Q: The target is a bacterial anti-sigma factor antagonist, with the sequence MEIKKIDKKKFIIVKVSGRLDASTAPLYEEKCRSFIVEGHNKMIIDLNDLEYISSAGLRSILSIGKKIKSNNGKYLFCNLQPMVSDVFKISGFNAIFPVFNTLEDAIEEI

The starting antibody Fv is VH: EVQLLESGGGVVQPGGSLRLSCAASGFTFSYFAMNWVRQAPGRGLEWVSAIGEDLDSTYYADSVKGRFTISRDNSKNTLYLQMNSLRAEDTAVYYCAKASILVVAGLLHDSMDYWGQGTLVTVSS VL: DIVMTQSPLSLPVTPGEPASISCRSSQSLLDSYGGTNLDWYLQKPGQSPQLLIYLASYRYSGVPDRFSGSGSGTDFTLKISRVEAEDVGVYYCMQAYSDPKTFGQGTRLEIK

Here is the predicted structure of the unmutated complex.
């Protein structure tokens, strides 16, 4: 799993690639918490290159979402591949977090 | 209509081996963790093992560690339990159970929302 | 291993009356995310277990509202406000806080 940050000054884009599972979820949490410590509480999570997510991955997303919410931030998702999109729907994450088809749509809402 | 159907139970001598299968249908099998839970005749429930959505996350009760191996084949929608070095105390009905993904009040929780009907394993001489 | 202790182990009830089942854990089931990792299951005669309550107090989909769960930390209660004949079976609490997951001994609810 790889994580790239793109700083847009008023928000950041976080690109996550590979797999978000039990072995990689701690890295996702660590990186996103460090971004929050740096003062970034508005995030677009671009999942275009994320191929897989497990329940451990969902927990890591939810943990970061709680922290961003406590800081009155924004936490948006875009570009979900079919498997990841299905898991978000099954888990009810679409009702909790804004999900967009494209990065451009997410940018318009952040 | 989630369905789970266990098979492979039977009578085996102590020290023997048996492989249980659980055929899954009515849901996307590869999205969910799976569990084995057993119940000795006239007794309560005992959790045995779990396997995550990926193949690398396996968990075992201490009573079965080193003797039982959980696995899954997502292409066949099938969960397995390989049981080696069987003992009389392993005599039980074995259930497979699907983990749920439950989100409420910002909490994520895995419960066992669907269970199969069970397969009986009897270890006796 | 977390020990789960249920009481009573046998609960005869007249239909229409309330029932209460206690469950106690040997350590707190409250996680760092604020979740109380306690589930309740019912095993009706001749059937597989079914999920009733998760996270101590949330009813699973399709479970009648006469069932309620409460408690936090180490002390938990399942209540049935008005017992019906279909509620007969064995009730188990289970902790999902840490592996291995562990069940209580079960409470057999019977109509008297």
């Amino acid at each position: 799993m790889e994580i790239k940050k793109i700083d847009k000054k008023k928000f950041i884009i976080v690109k996550v690639s590979g797999r978000l599972d039990a072995s990689t979820a701690p890295l996702y949490e660590e990186k996103c918490r460090s971004f929050i410590v740096e003062g970034h509480n508005k995030m677009i999570i671009d999942l275009n290159d994320l191929e897989y997510i497990s329940s451990a991955g969902l927990r890591s997303i939810l943990s970061i979402g709680k922290k961003i919410k406590s800081n009155n931030g924004k936490y948006l998702f875009c570009n979900l591949q079919p498997m990841v999109s299905d898991v978000f729907k099954i888990s009810g994450f679409n009702a909790i977090f804004p999900v967009f088809n494209t990065l451009e749509d997410a940018i318009e809402e952040i | 209509e989630v369905q789970l159907l266990e098979s492979g139970g039977g009578v085996v001598q102590p020290g023997g081996s048996l492989r249980l299968s659980c055929a899954a249908s009515g849901f996307t099998f590869s999205y969910f963790a799976m569990n084995w839970v057993r119940q000795a005749p006239g007794r309560g429930l005992e959790w045995v093992s779990a396997i995550g959505e990926d193949l690398d996350s396996t968990y075992y009760a201490d009573s079965v560690k080193g003797r039982f191996t959980i696995s899954r084949d997502n292409s066949k929608n099938t969960l397995y339990l390989q049981m080696n070095s069987l003992r009389a105390e392993d005599t039980a009905v074995y259930y497979c159970a699907k983990a749920s993904i439950l989100v409420v009040a910002g909490l994520l929780h895995d419960s066992m929302d669907y269970w199969g009907q069970g397969t009986l394993v009897t270890v006796s001489s | 291993d977390i020990v789960m202790t249920q009481s009573p182990l046998s609960l005869p009830v007249t239909p229409g009356e309330p029932a209460s089942i206690s469950c106690r854990s040997s350590q707190s089931l409250l996680d760092s995310y604020g979740g109380t990792n306690l589930d309740w299951y019912l095993q009706k005669p001749g059937q597989s277990p079914q999920l009733l309550i998760y996270l101590a107090s949330y009813r699973y989909s399709g479970v009648p509202d006469r069932f309620s769960g409460s408690g936090s930390g180490t002390d938990f209660t399942l209540k049935i406000s008005r017992v019906e004949a279909e509620d007969v079976g064995v009730y188990y609490c289970m902790q999902a806080y840490s592996d291995p997951k562990t069940f209580g001994q079960g409470t057999r609810l019977e109509i008297k």

A: All structures and binding effects discussed here are computed predictions, not measurements.

Q: With each chain numbered sequentially, H: for heavy and L: for light, what does H:D54F in CDR-H2 do?

A: It ranks lower than the start, which remains the baseline. Neither the small, charged aspartate nor the bulky phenylalanine yields a reliable binding pose, so contacts cannot explain the difference.

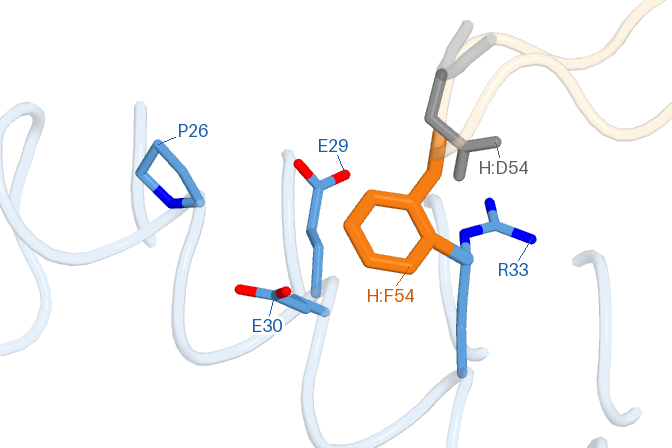
H:D54F near target Pro26, Glu29, Glu30 and Arg33, with the old binder laid onto the new pose, the old side chain gray, the new one orange and target residues blue. In every panel, a dashed line is a polar contact in that particular model; the text counts only contacts that most of the models share.

Q: What about H:D54N?

A: Computed binding goes up, making this the baseline. A credible pose emerges, with H:Asn54 against Tyr52 in a target loop. Asparagine keeps aspartate's size without its charge, which may help in this design.

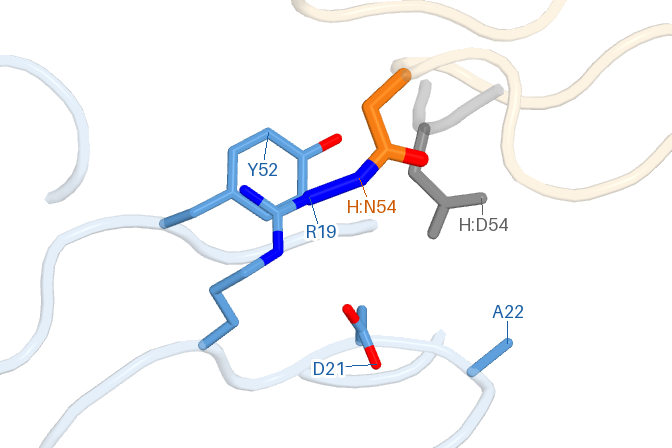
H:D54N with target Arg19, Asp21, Ala22 and Tyr52.

Q: How does H:Y31F, in CDR-H1, fare?

A: It is predicted to bind far worse. H:Tyr31 lies against the target's helical Met83, Asp86, Val87 and Ile90 and hydrogen-bonds to Asp86. Phenylalanine lacks only the hydroxyl, yet the pose becomes uncertain, suggesting that this bond helps anchor the antibody.

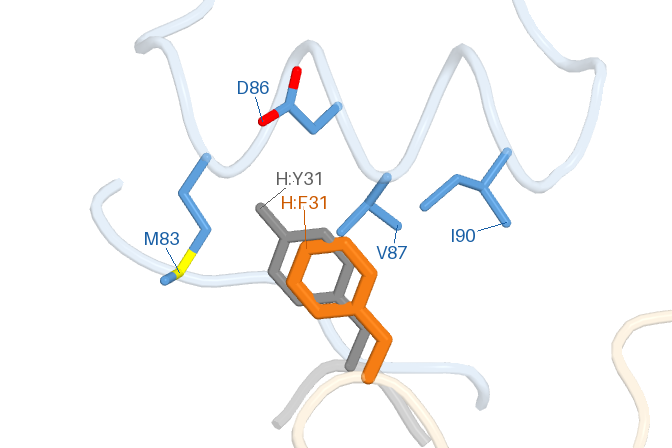
H:Y31F with target Met83, Asp86, Val87 and Ile90.

Q: And H:Y31V?

A: This ranks far lower too, with no dependable pose. Valine is hydrophobic, but probably too short to cover the same patch, and its side chain cannot hydrogen-bond to target Asp86.

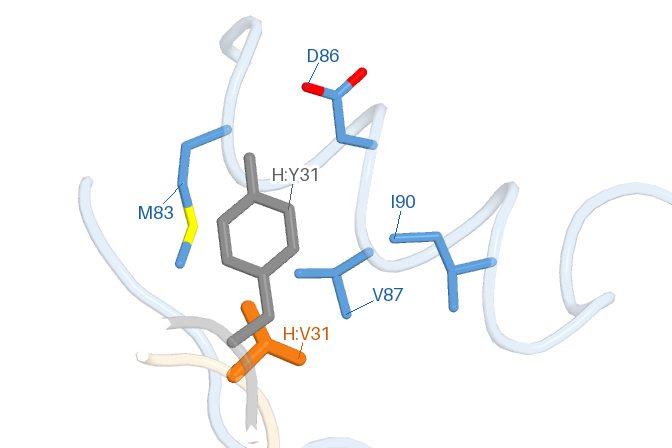
H:Y31V beside target Met83, Asp86, Val87 and Ile90.

Q: What happens with H:Y31R?

A: Computed binding drops sharply, and the placement is again unclear. Arginine could in principle pair with target Asp86, but a flexible, charged chain seems a poor replacement for a ring on this largely greasy surface.

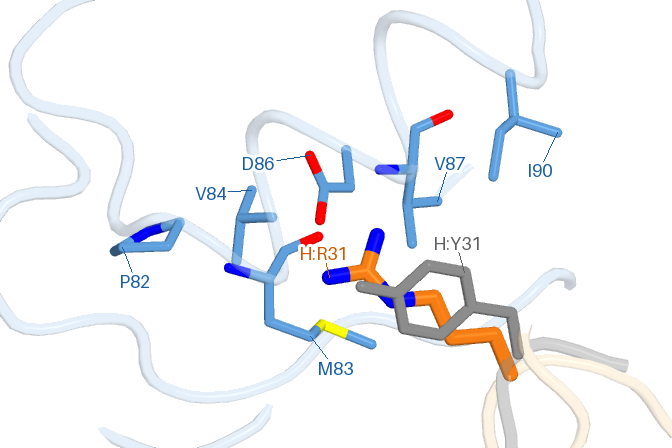
H:Y31R laid onto the earlier design's pose, near target Met83, Asp86, Val87 and Ile90.

Q: In CDR-H3, what does H:A105P do?

A: The design ranks much lower and has no trustworthy pose. H:Ala105 only grazes target Lys66, so lost contact explains little. Proline restricts the backbone and removes its amide hydrogen, which may distort the loop.

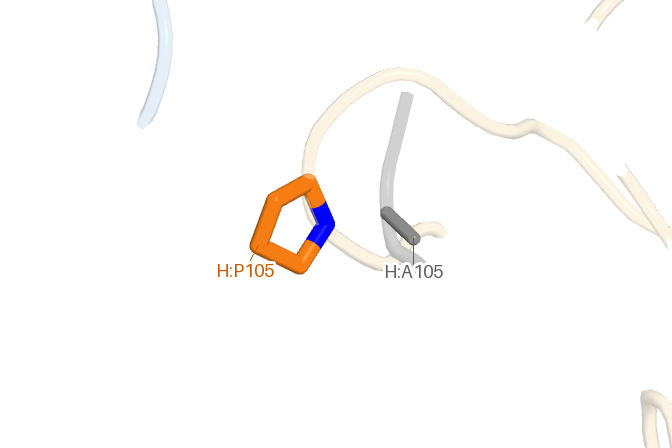
H:A105P, with no target residue close enough to draw.

Q: And H:G106L, next door?

A: It is predicted to bind better and becomes the baseline. Glycine merely brushes target Leu62 and Lys66, whereas leucine reaches Ile96. Elsewhere, H:Ile101 gains packing on target Ile90 and H:Leu108 on Arg59, while H:Val103 forms a backbone-to-backbone hydrogen bond with Ser91. The added hydrophobic bulk plausibly settles the loop against the target's helices.

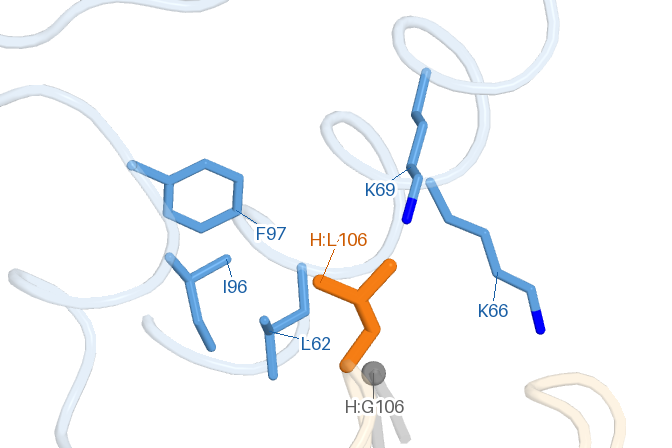
H:G106L with target Leu62, Lys66, Lys69, Ile96 and Phe97.

Q: How does H:D110L, in the same loop, compare?

A: Computed binding rises, and this design takes over as the baseline. Aspartate's salt bridge with target Arg59 gives way to leucine packing on Ser55, and H:Leu108 gains a backbone hydrogen bond to Arg59. Meanwhile H:Ile101 leaves target Ile90, and H:Val103 loses its Ser91 bond and its contact with Ile96. Salt bridges carry a cost in displaced water, so the exchange may be favorable despite those losses.

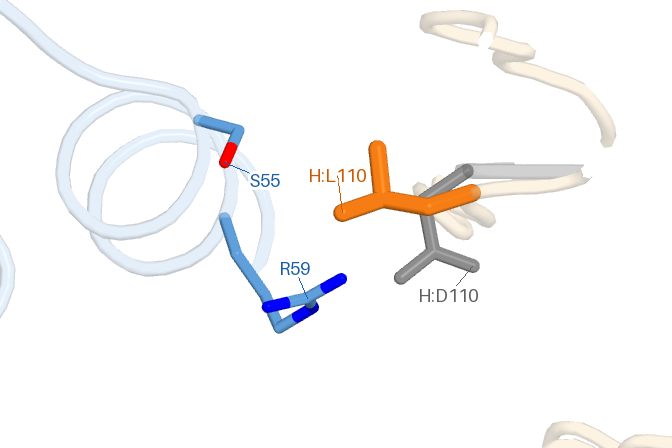
H:D110L with target Ser55 and Arg59.

Q: What about H:L107F, also in CDR-H3?

A: It ranks lower. Leucine lightly touches target Leu62 and Lys66, and phenylalanine just skims Leu62. Although H:Leu106 gains contact with Leu62, H:Leu108 stops packing on target Arg59, and L:Tyr33 loses both its Arg59 packing and its hydrogen bond to Glu29. The ring appears to disturb its neighbors while adding little.

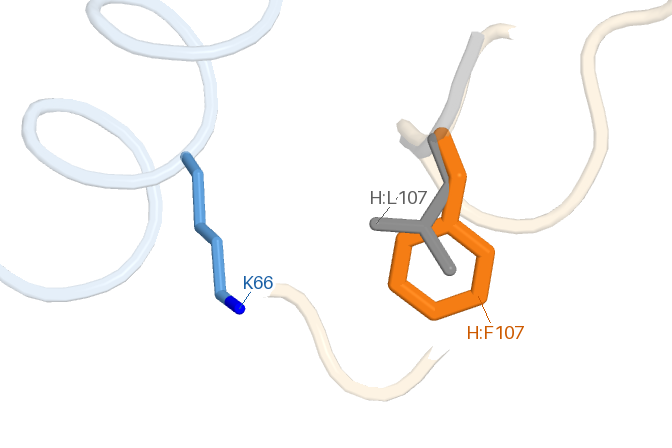
H:L107F near target Lys66.

Q: Back in CDR-H1, what comes of H:Y31I?

A: Predicted binding is far worse. Isoleucine retains target Met83 and Val87 but loses Ile90 and all contact with Asp86, while H:Ile101 comes off Ser91. Taken together, the substitutions here suggest that the site needs both tyrosine's ring and its hydroxyl.

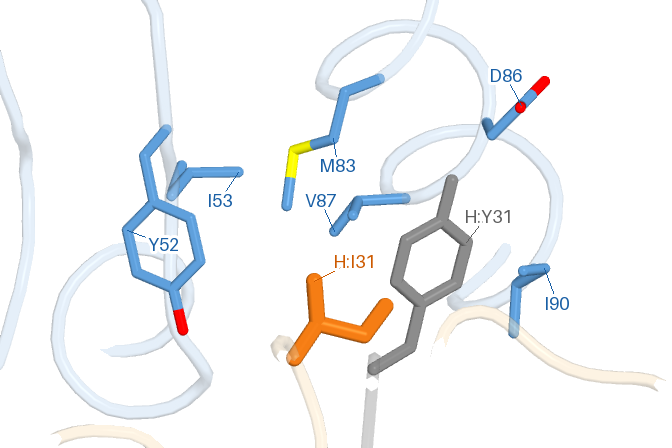
H:Y31I with target Met83, Asp86, Val87 and Ile90.

Q: How does H:L108V in CDR-H3 do?

A: Computed binding goes down. Valine keeps leucine's packing on target Leu58 and Arg59 and the backbone bond to Arg59, but trades Leu62 for Phe93. H:Ile101 loses target Leu58 and Ser91, H:Val103 moves from Leu62 to Ser91, and H:Leu106 picks up Leu62. The shorter side chain seems to rearrange the hydrophobic cluster into a poorer fit.

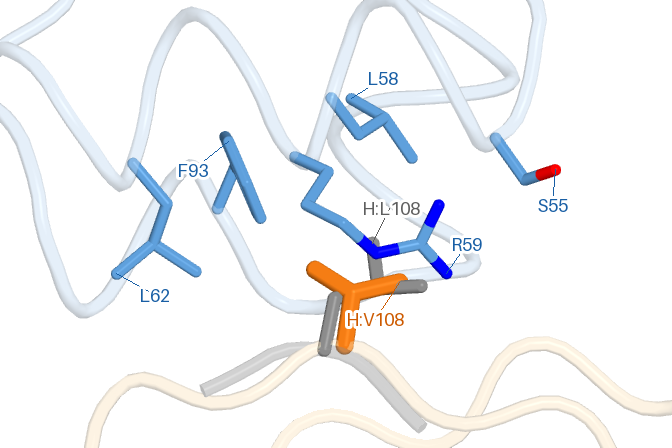
H:L108V with target Ser55, Leu58, Arg59, Leu62 and Phe93.

Q: What does H:N54D, restoring the original residue, do?

A: It ranks higher and is the new baseline. Asparagine's packing on target Tyr52 disappears, and the aspartate sits near the similarly charged Asp21, so the contacts do not explain the gain. The opposite substitution helped before CDR-H3 changed, suggesting that the preference depends on the rest of the design.

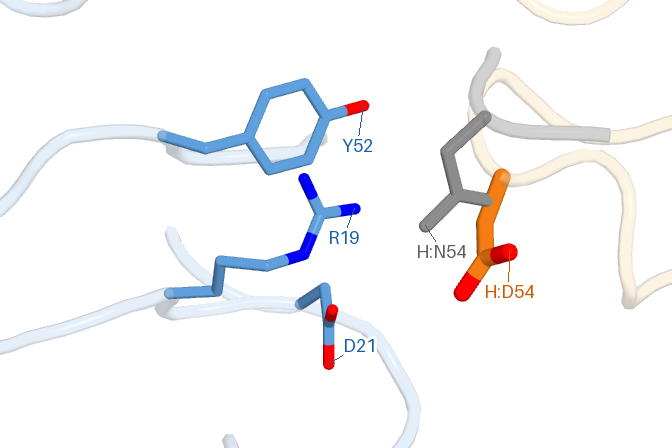
H:N54D with target Arg19, Asp21 and Tyr52.

Q: And H:F32Y in CDR-H1?

A: Computed binding is about the same, so the baseline keeps phenylalanine. Either ring rests on target Ile90, and the added hydroxyl finds no evident partner.

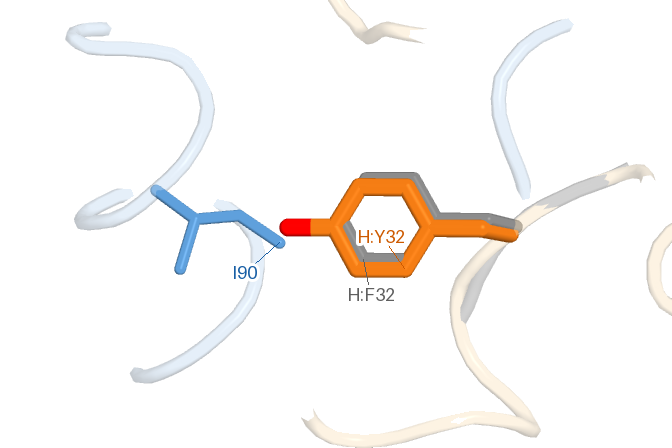
H:F32Y with target Ile90.

Q: What follows from H:E53P in CDR-H2?

A: The design is predicted to bind much worse. H:Glu53 lies against target Ser54 and hydrogen-bonds to both the backbone and side chain of Ser55, where a loop meets a helix. Proline cannot make those bonds and only brushes Tyr52. H:Leu108 also loses packing on target Arg59, and a new contact between H:Val103 and Ser91 apparently fails to compensate.

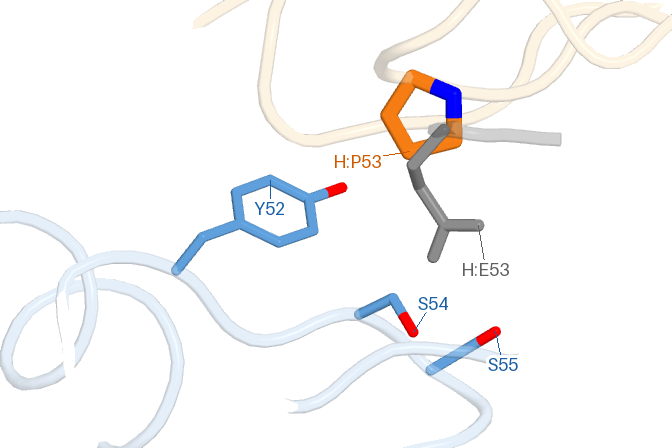
H:E53P with target Tyr52, Ser54 and Ser55.

Q: In CDR-L1, what does L:Y33K do?

A: The ranking hardly moves, and the baseline retains tyrosine. L:Tyr33 hydrogen-bonds to target Glu29, packs on Arg59 and Ser63, and makes a backbone hydrogen bond to Lys66. Lysine has only glancing contact with Ser63 and Lys66. The contacts do not explain why losing so much matters so little.

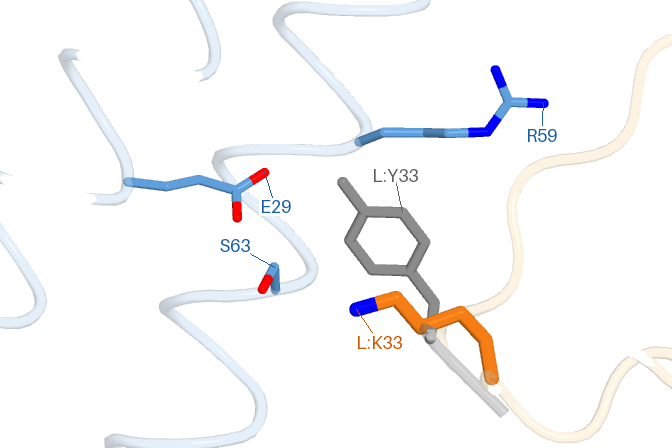
L:Y33K with target Glu29, Arg59 and Ser63.

Q: And H:E53N, back in CDR-H2?

A: Computed binding falls steeply. Asparagine hydrogen-bonds to target Tyr52, including through a backbone bond, but gives up glutamate's hold on Ser54 and Ser55. Since proline loses the same contacts, glutamate's reach and carboxylate probably matter here.

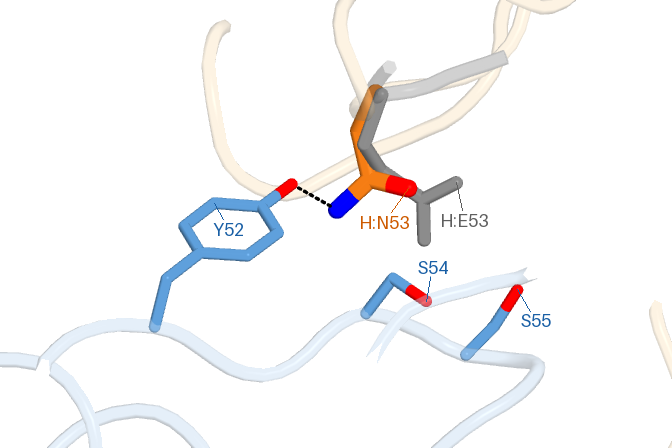
H:E53N with target Tyr52, Ser54 and Ser55.

Q: Which design ranks highest overall?

A: The baseline carrying H:G106L and H:D110L, with H:Asp54 restored. It is predicted to bind far better than the start, and its interface is modelled with confidence.

Its sequence is VH: EVQLLESGGGVVQPGGSLRLSCAASGFTFSYFAMNWVRQAPGRGLEWVSAIGEDLDSTYYADSVKGRFTISRDNSKNTLYLQMNSLRAEDTAVYYCAKASILVVALLLHLSMDYWGQGTLVTVSS VL: DIVMTQSPLSLPVTPGEPASISCRSSQSLLDSYGGTNLDWYLQKPGQSPQLLIYLASYRYSGVPDRFSGSGSGTDFTLKISRVEAEDVGVYYCMQAYSDPKTFGQGTRLEIK

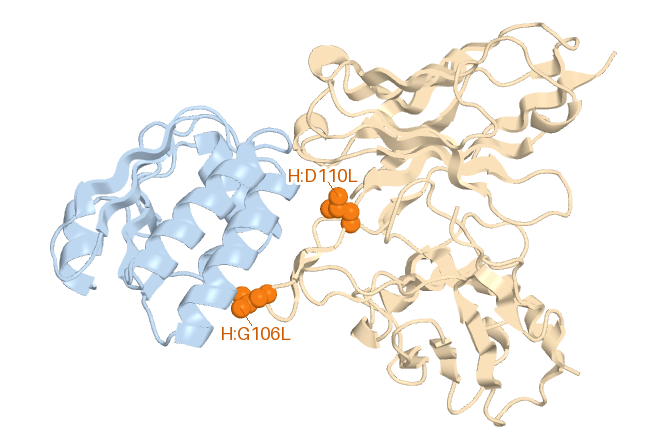
The final complex, with the target pale blue, the binder pale orange and side chains that differ from the start as orange spheres.

Q: What does this target want from a binder?

A: The predictions favor a hydrophobic CDR-H3 spread over the target's helices: H:Ile101 on Leu58 and Ser91, H:Val103 on Leu62 and Phe93, H:Leu106 now on Lys66, H:Leu108 on Leu58, Arg59 and Leu62, and H:Leu110 on Ser55. They also favor two polar anchors: H:Tyr31, covering the target's Met83 patch and bonding to Asp86, and H:Glu53, bonding to target Ser55.

Either phenylalanine or tyrosine suits H:32, L:33 tolerates lysine, and the choice between aspartate and asparagine at H:54 appears to depend on context. The predictions argue against replacing either anchor, shortening H:Leu108, putting proline at H:105, or putting phenylalanine at H:107 or H:54.